# Design review: a nanobody against a putative Chlamydiota antidote protein

The target is a putative addiction module antidote protein from Chlamydiota.

Target sequence: MTKKHRKFTQLLDEYLKDEQFAADFLSQALEEEDFSTFLLSLKDIIRVHGSVKSVAEKAHISRSTIYNLFSENSNPELKTILTLLHAIGYELRVTKKTEAAA

Starting nanobody, numbered sequentially along the chain: QVQLVESGGGLVQAGGSLRLSCAVSGRTSSSYALGWFRQAPGKEREFVATITRRFGITLYADSVKGRFTISRDTAKNMVFLQMNSLKIEDTALYYCAVSSGGGGFEAMLRNTKLYWGQGTQVTVSS

Computed backbone of the complex, before any changes:
């Protein structure tokens, strides 16, 4: 039973090696109502594309700061999120939402 | 409360094709992923494919990649599985699944907090 969960996680990790898939995965997670979904997705990306150690060094923050971001009650500052994304080679862009065509 | 109704199963010869449909009705949380799982006799239920509602991001199990295509119709709240080049080992009860709340794509992949249909039988003969 628990081995099925590990198989699904391994499948996701293989897909996340594709940089475009990973970017789309993060973008979809930002559209979720539950912000914790985005934080979990970011954790997966950090694991696949780097290590907590390497990301902490590049972002100039402690490893414990990164681990605390992924706790259930975390509400990190946007600046921290942007710093982490840049450390792993991602950026956020703001676009104006469009209404459905009339 | 969520209801899922699968259809489109049947008997088909190896190398053939089937298209499964799933109608999703009832109240769901605002974001979710839809997907397909299958269970052969004496085996554990296994992941087949998923698609996210908003961006249409797809992910497939290795055993079906290149042969199966998942799609959805968001206006009709439906999800489909086009199965081509069917093999005897694809024989199984196919279940539609939808996430029950936040966590969407992750919930589908981690097999937590899912609603399930009753399944539709696919039988592939030689």
């Amino acid at each position: 039973m628990t081995k099925k969960h590990r198989k699904f996680t391994q499948l996701l990790d293989e897909y996340l090696k594709d940089e475009q898939f990973a970017a789309d995965f993060l973008s979809q997670a930002l559209e979720e109502e539950d912000f914790s979904t985005f934080l979990l997705s970011l954790k997966d990306i950090i694991r696949v594309h780097g290590s907590v150690k390497s990301v902490a060094e590049k972002a100039h923050i402690s490893r414990s700061t990164i681990y605390n971001l992924f706790s259930e009650n975390s509400n990190p500052e946007l600046k921290t999120i942007l710093t982490l994304l840049h450390a792993i080679g991602y950026e956020l862009r703001v676009t104006k939402k469009t209404e459905a065509a009339a | 409360q969520v209801q899922l109704v699968e259809s489109g199963g049947g008997l088909v010869q190896a190398g053939g094709s089937l298209r499964l449909s799933c109608a999703v009705s009832g109240r769901t949380s605002s974001s979710y992923a839809l997907g397909w799982f299958r269970q052969a006799p004496g085996k554990e239920r296994e992941f087949v494919a998923t698609i996210t509602r908003r961006f249409g991001i797809t992910l497939y199990a290795d055993s079906v990649k290149g042969r199966f295509t998942i799609s959805r119709d968001t206006a009709k709240n439906m999800v489909f599985l086009q199965m081509n080049s069917l093999k005897i080992e694809d024989t199984a009860l196919y279940y539609c699944a939808v996430s029950s709340g936040g966590g969407g794509f992750e919930a589908m992949l981690r097999n937590t907090k899912l609603y399930w249909g009753q399944g539709t039988q696919v039988t592939v003969s030689s």

All structures and binding effects described here come from computation, not measurement.

## Trial 1: I57V/L59S

In the binder's CDR2, I57 rests against target F21, D24 and Q28, and L59 against target L11, L12 and Y15. Substituting both is predicted to diminish binding, and the variant has no reliable placement. The smaller side chains probably leave this largely hydrophobic surface poorly covered. The starting design remains the template, the best design so far, on which each trial builds.

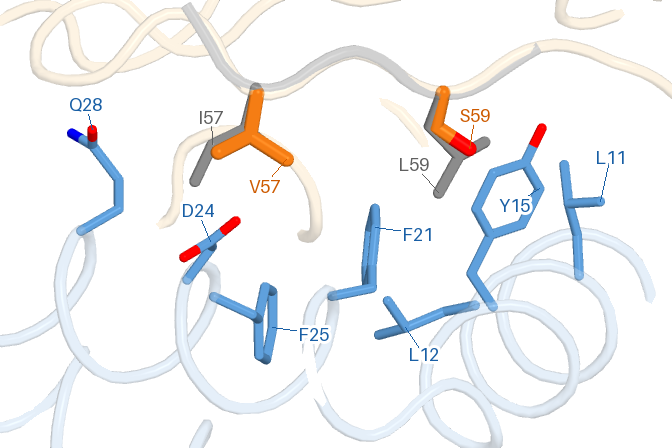
I57V/L59S laid onto the template's pose near target L11, Y15 and F21, with old side chains gray, new ones orange and target residues blue. Throughout, dashed lines are the polar contacts of just the one model drawn; the discussion ignores those that don't recur across predictions.

## Trial 2: E106Y

E106, in the binder's CDR3, sits near the like-charged target D44. Tyrosine here is predicted to boost binding greatly and enters the template. Its ring lies against target L12, F25, T37 and L40, and it hydrogen-bonds to D44. The gain likely comes from replacing repulsion with both nonpolar burial and a polar partner for the aspartate.

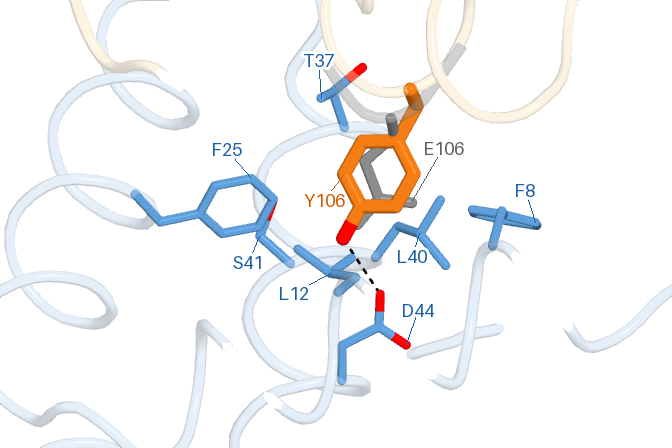
E106Y with target L12, F25, T37, L40 and D44.

## Trial 3: S31H/R110T

Binder S31 in CDR1 hydrogen-bonds to target E32, while R110 in CDR3 grazes target F8 and L40. The pair is computed to be neutral, so the template stands. H31 makes no lasting contact and T110 only brushes F8. Either the old contacts matter little, or hydrogen bonds gained at binder F55, G103 and Y106 compensate.

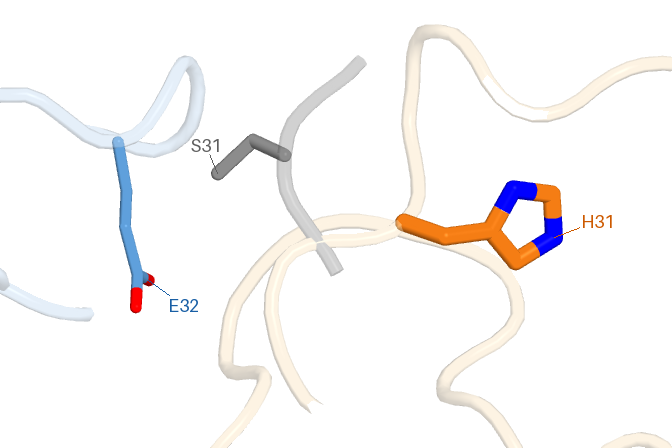
S31H beside target E32.

## Trial 4: S31G/Y106F

These substitutions remove two binder hydroxyls: that of S31, bonded to target E32, and that of Y106, whose side chain bonds to target D44 and covers L12, F25, T37 and L40. The result is computed to be highly unfavorable and is dropped. F106 keeps most of the packing but loses L12 and D44, and G31 scarcely reaches the target. Since trial 3 tolerates losing S31, the tyrosine hydroxyl is the likelier cause, although glycine could also loosen CDR1.

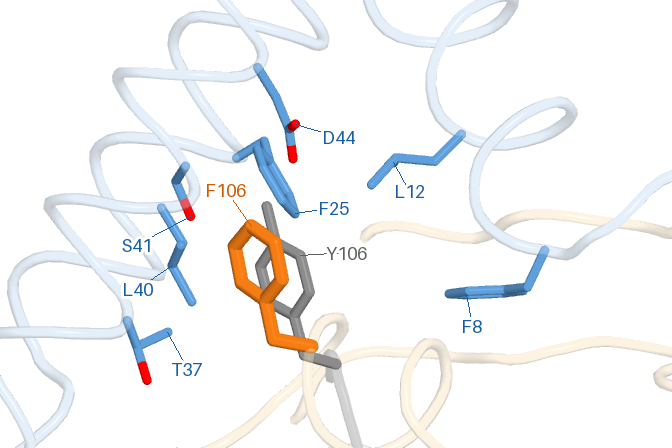
Y106F with target L12, F25, L40 and D44.

## Trial 5: G103R/Y106L

The backbone of binder G103 in CDR3 hydrogen-bonds to target E32, while Y106 spans the site between target F25 and D44. Replacing both is predicted to diminish binding sharply, and neither substitution is kept. R103 meets target L40, but L106 retains only F25. Leucine probably underfills the site, though losing a flexible glycine may contribute.

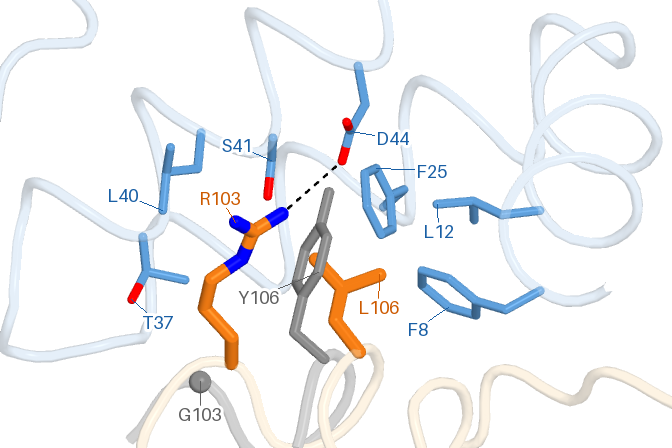
G103R/Y106L with target F25, T37, L40 and D44.

## Trial 6: L59T

Binder L59, which contacts target L11, L12 and Y15, now changes alone. A large drop in binding is predicted, with no dependable pose, so leucine stays. Threonine is shorter and more polar, and apparently cannot cover this hydrophobic patch.

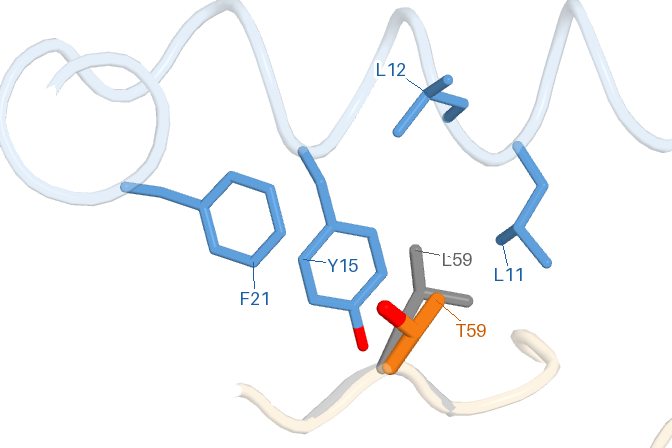
L59T laid onto the template's pose near target L11, L12 and Y15.

## Trial 7: G104H

G104 in the binder's CDR3 only skims target E32. Histidine leaves predicted binding about the same and is not adopted. It adds contacts with target F25, Q28 and A29, so there is room for a ring, but the contacts do not explain why filling that room brings no benefit.

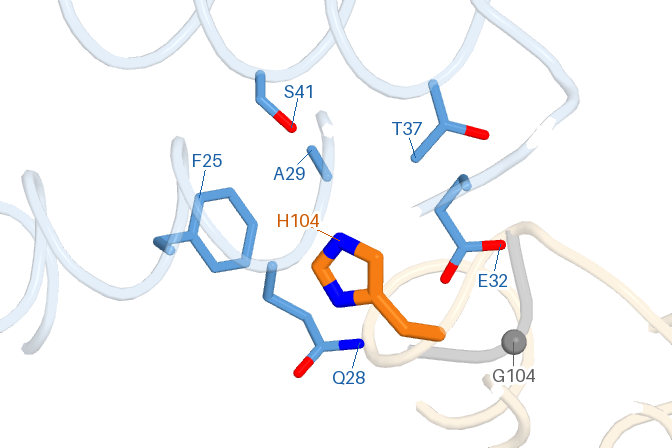
G104H with target F25, Q28 and A29.

## Trial 8: F55R/K113N

Binder F55 in CDR2 lies along target S27, Q28 and E31, while K113 in CDR3 has no stable target contact. The pair is computed to be favorable, and both join the template. R55 still lies against Q28 and E31 and forms salt bridges with target D24 and E31, while N113 stays clear of the target. A long, positive side chain plausibly suits this acidic helix face, though its effect is not isolated.

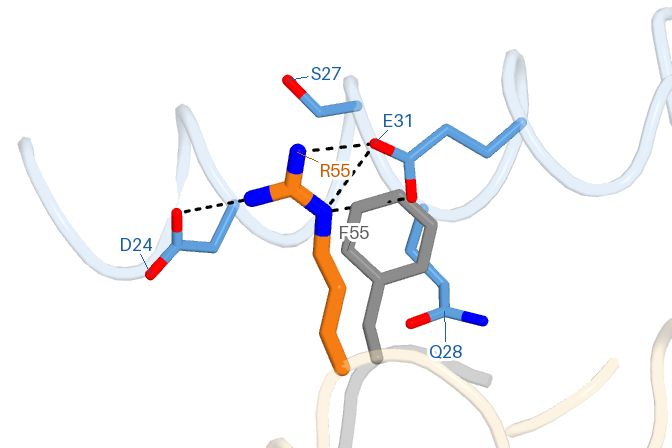
F55R with target D24, S27, Q28 and E31.

## Trial 9: T52S/R53W

In CDR2, binder T52 touches and hydrogen-bonds to target Q28, whereas R53 has no persistent partner on the target. Together the substitutions are predicted to boost binding, and both are carried forward. S52 keeps the hydrogen bond and W53 makes no lasting contact, while binder R54 and L59 each lose some packing. The contacts do not account for the gain, and neither substitution can be credited alone.

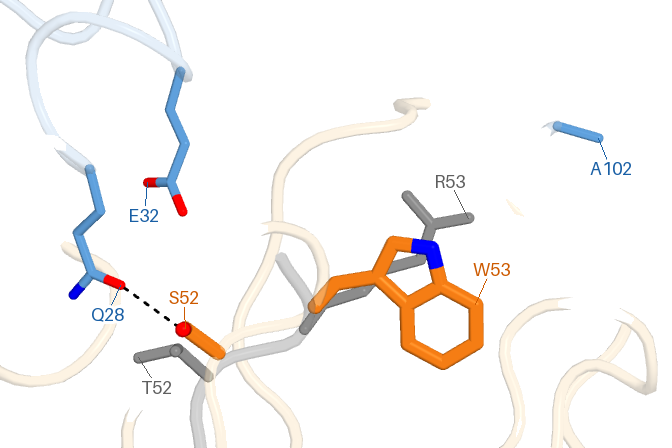
T52S/R53W with target Q28, E32 and A102.

## Trial 10: F105Y

F105, in the binder's CDR3, leans on target F25. Adding a hydroxyl is computed to be unfavorable, so phenylalanine stays. Y105 still meets F25 but gains no hydrogen bond, and binder G103 loses its backbone bond to target T37. An unpartnered polar group may sit badly here and shift the loop.

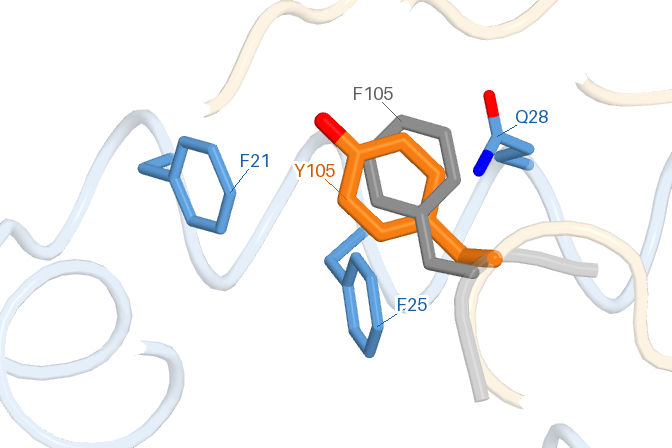
F105Y with target F21, F25 and Q28.

## Trial 11: R55S/L109I

Binder R55 bridges to target D24 and E31 and lies along Q28, while L109 in CDR3 contacts target F8 and L12. This combination is predicted to diminish binding and is set aside. I109 preserves the leucine's contacts, but S55 offers just a hydrogen bond to Q28. The lost reach and charge at position 55 are the more likely cause.

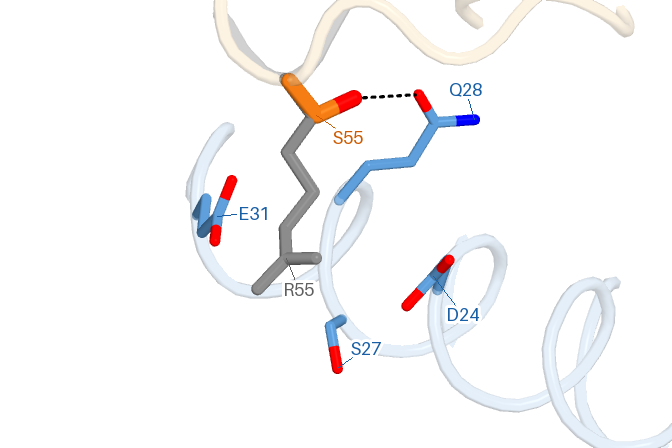
R55S with target D24, Q28 and E31.

## Trial 12: L59F

In the current template, binder L59 touches target L11 and Y15. Phenylalanine is computed to be unfavorable and is not retained. It reaches target L12 and F21 as well, but binder R54 and D62 end up near like charges, target K97 and E14 respectively. The larger ring may nudge the binder into a poorer fit despite the extra packing.

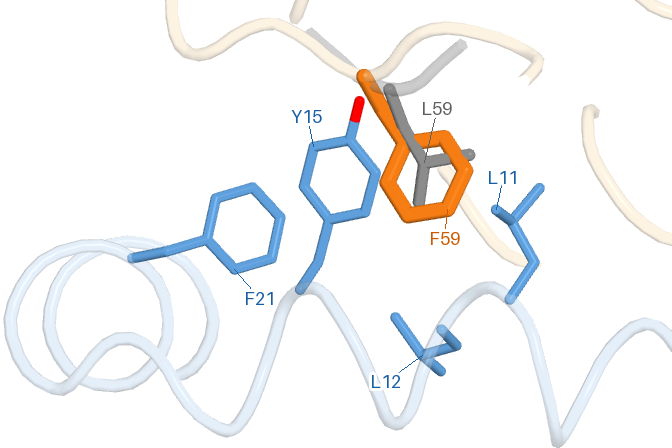
L59F with target L11, L12, Y15 and F21.

## Trial 13: S52D/L59F

Binder S52 hydrogen-bonds to target Q28, and L59 rests on target L11 and Y15. Changing both is predicted to diminish binding severely and leaves the pose uncertain, so the template is unchanged. The loss exceeds that of L59F alone, suggesting that aspartate adds a penalty, perhaps through repulsion from target E32 and its acidic neighbors.

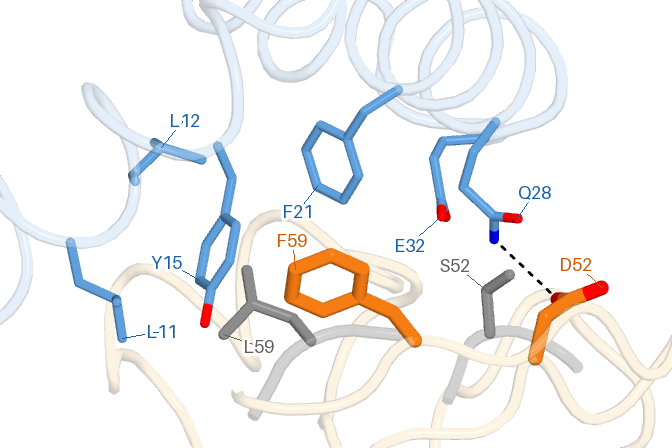
S52D/L59F laid onto the template's pose near target L11, Y15, Q28 and E32.

## Trial 14: R55G/F105L

Binder R55 pairs with target D24 and E31, and F105 contacts target F25. The double substitution is computed to be unfavorable and is discarded. G55 makes only a backbone hydrogen bond to target Q28. L105 still touches F25, but binder G103 again loses its bond to target T37. Either substitution could be responsible.

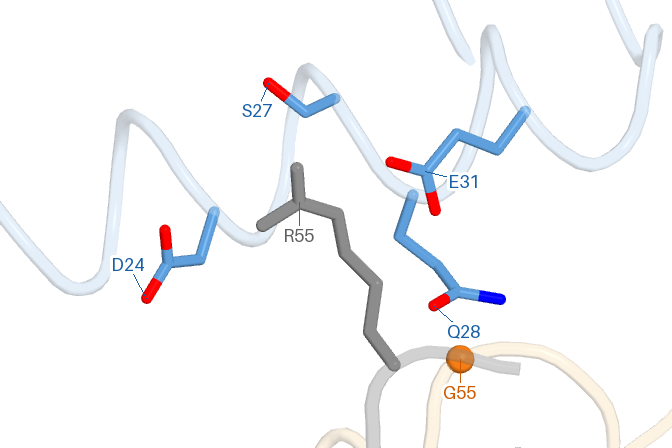
R55G with target D24, Q28 and E31.

## Trial 15: R55M/L109I

This trial revisits binder R55, with its salt bridges to target D24 and E31, and L109, which meets target F8 and L12. Predicted binding is essentially unchanged, and the template stays. I109 keeps both contacts, M55 stretches along target S27, Q28 and E31, and binder R54 picks up a salt bridge to E31. Only position 55 differs from trial 11, so methionine outperforms serine there. Length seems to matter, and the charge may be dispensable when R54 can stand in.

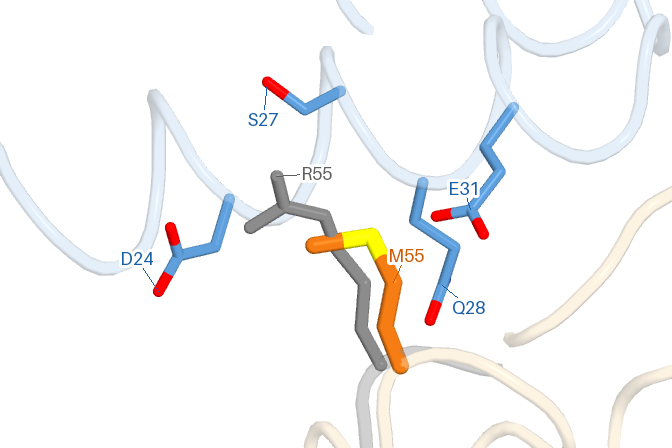
R55M with target D24, S27, Q28 and E31.

## Trial 16: Y106T

Binder Y106 covers target L12, F25, T37 and L40 and hydrogen-bonds to D44. Threonine is computed to be strongly unfavorable, and tyrosine remains. T106 makes only glancing contact with F25. A hydroxyl appears to be of little use without the ring that fills the site and carries it to D44.

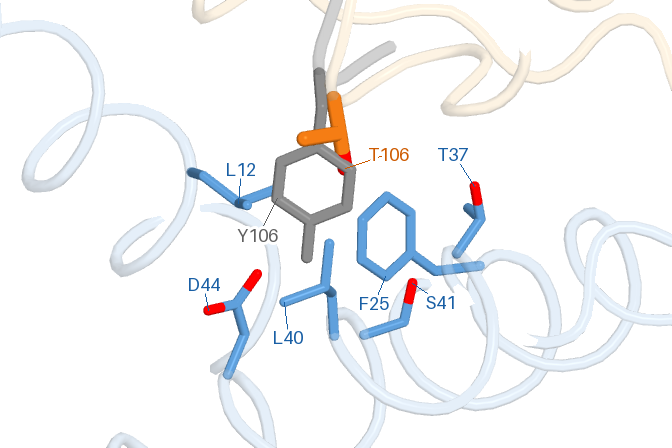
Y106T with target F25, L40 and D44.

## Trial 17: R54S/N113G

Binder R54 in CDR2 hydrogen-bonds to the backbone of target E31, while N113 has no regular target contact. The computed effect is neutral, and neither substitution is taken up. S54 bonds to target Q28 and E32 instead, and G113 remains uninvolved. One set of polar contacts seems to replace another.

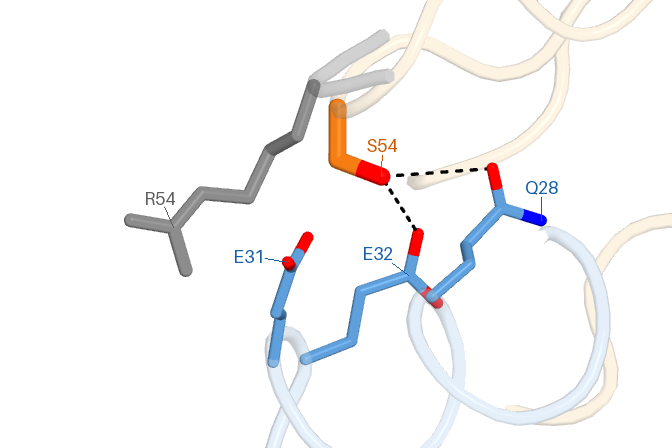
R54S with target Q28, E31 and E32.

## Trial 18: Y106N/R110M

Binder Y106 fills the site bordered by target L12, F25, T37, L40 and D44, whereas R110 lightly brushes target F8 and L40. The pair is predicted to diminish binding greatly and is rejected. M110 meets target H5, but N106 hardly reaches L40. Given the tolerance for replacing R110 in trial 3, the vacated tyrosine site is the probable cause.

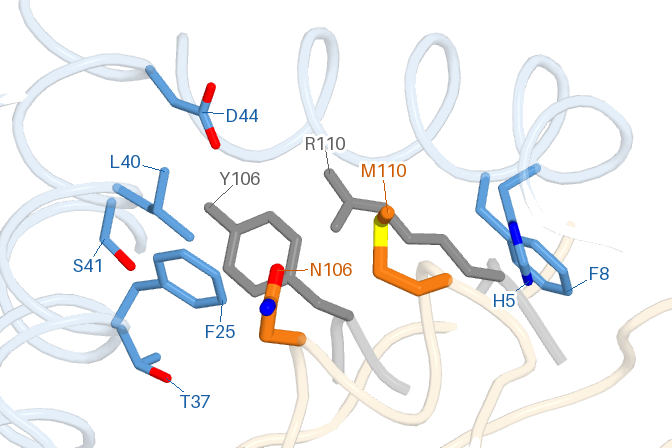
Y106N/R110M with target H5, F25, L40 and D44.

## The best design and what the target favors

The best design comes from trial 9 and carries T52S/R53W/F55R/E106Y/K113N. It is predicted to bind far better than the starting nanobody, with a confidently modelled interface.

Final sequence: QVQLVESGGGLVQAGGSLRLSCAVSGRTSSSYALGWFRQAPGKEREFVATISWRRGITLYADSVKGRFTISRDTAKNMVFLQMNSLKIEDTALYYCAVSSGGGGFYAMLRNTNLYWGQGTQVTVSS

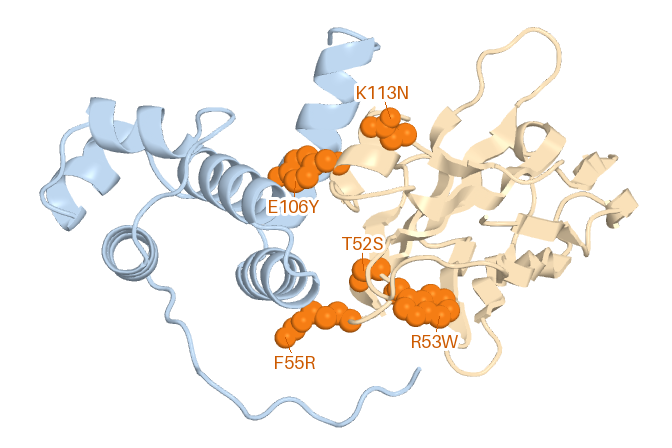
The whole final complex, with the target pale blue, the binder pale orange and side chains that differ from the start as orange spheres.

Above all, the predictions favor tyrosine at binder position 106, with its ring against target L12, F25, T37 and L40 and its hydroxyl reaching D44. Glutamate does much worse, as does every variant with a smaller residue there. Nearby, they favor phenylalanine over tyrosine at binder 105, against target F25, and appear to accept leucine or isoleucine at 109, against target F8 and L12.

On the hydrophobic patch at target L11 and Y15, they favor leucine at binder 59 over both smaller polar residues and a larger ring. Neighboring binder I57, which covers target F21, is best left in place, although it is never varied alone.

Along the acidic helix face at target D24, Q28 and E31, the predictions favor a long side chain at binder 55, arginine or methionine, over serine or glycine. At binder 52 they favor a small, neutral hydrogen-bond partner for Q28, and aspartate is best avoided. Binder positions 31, 54, 104, 110 and 113 look more forgiving, and extra contacts alone do not guarantee better predicted binding.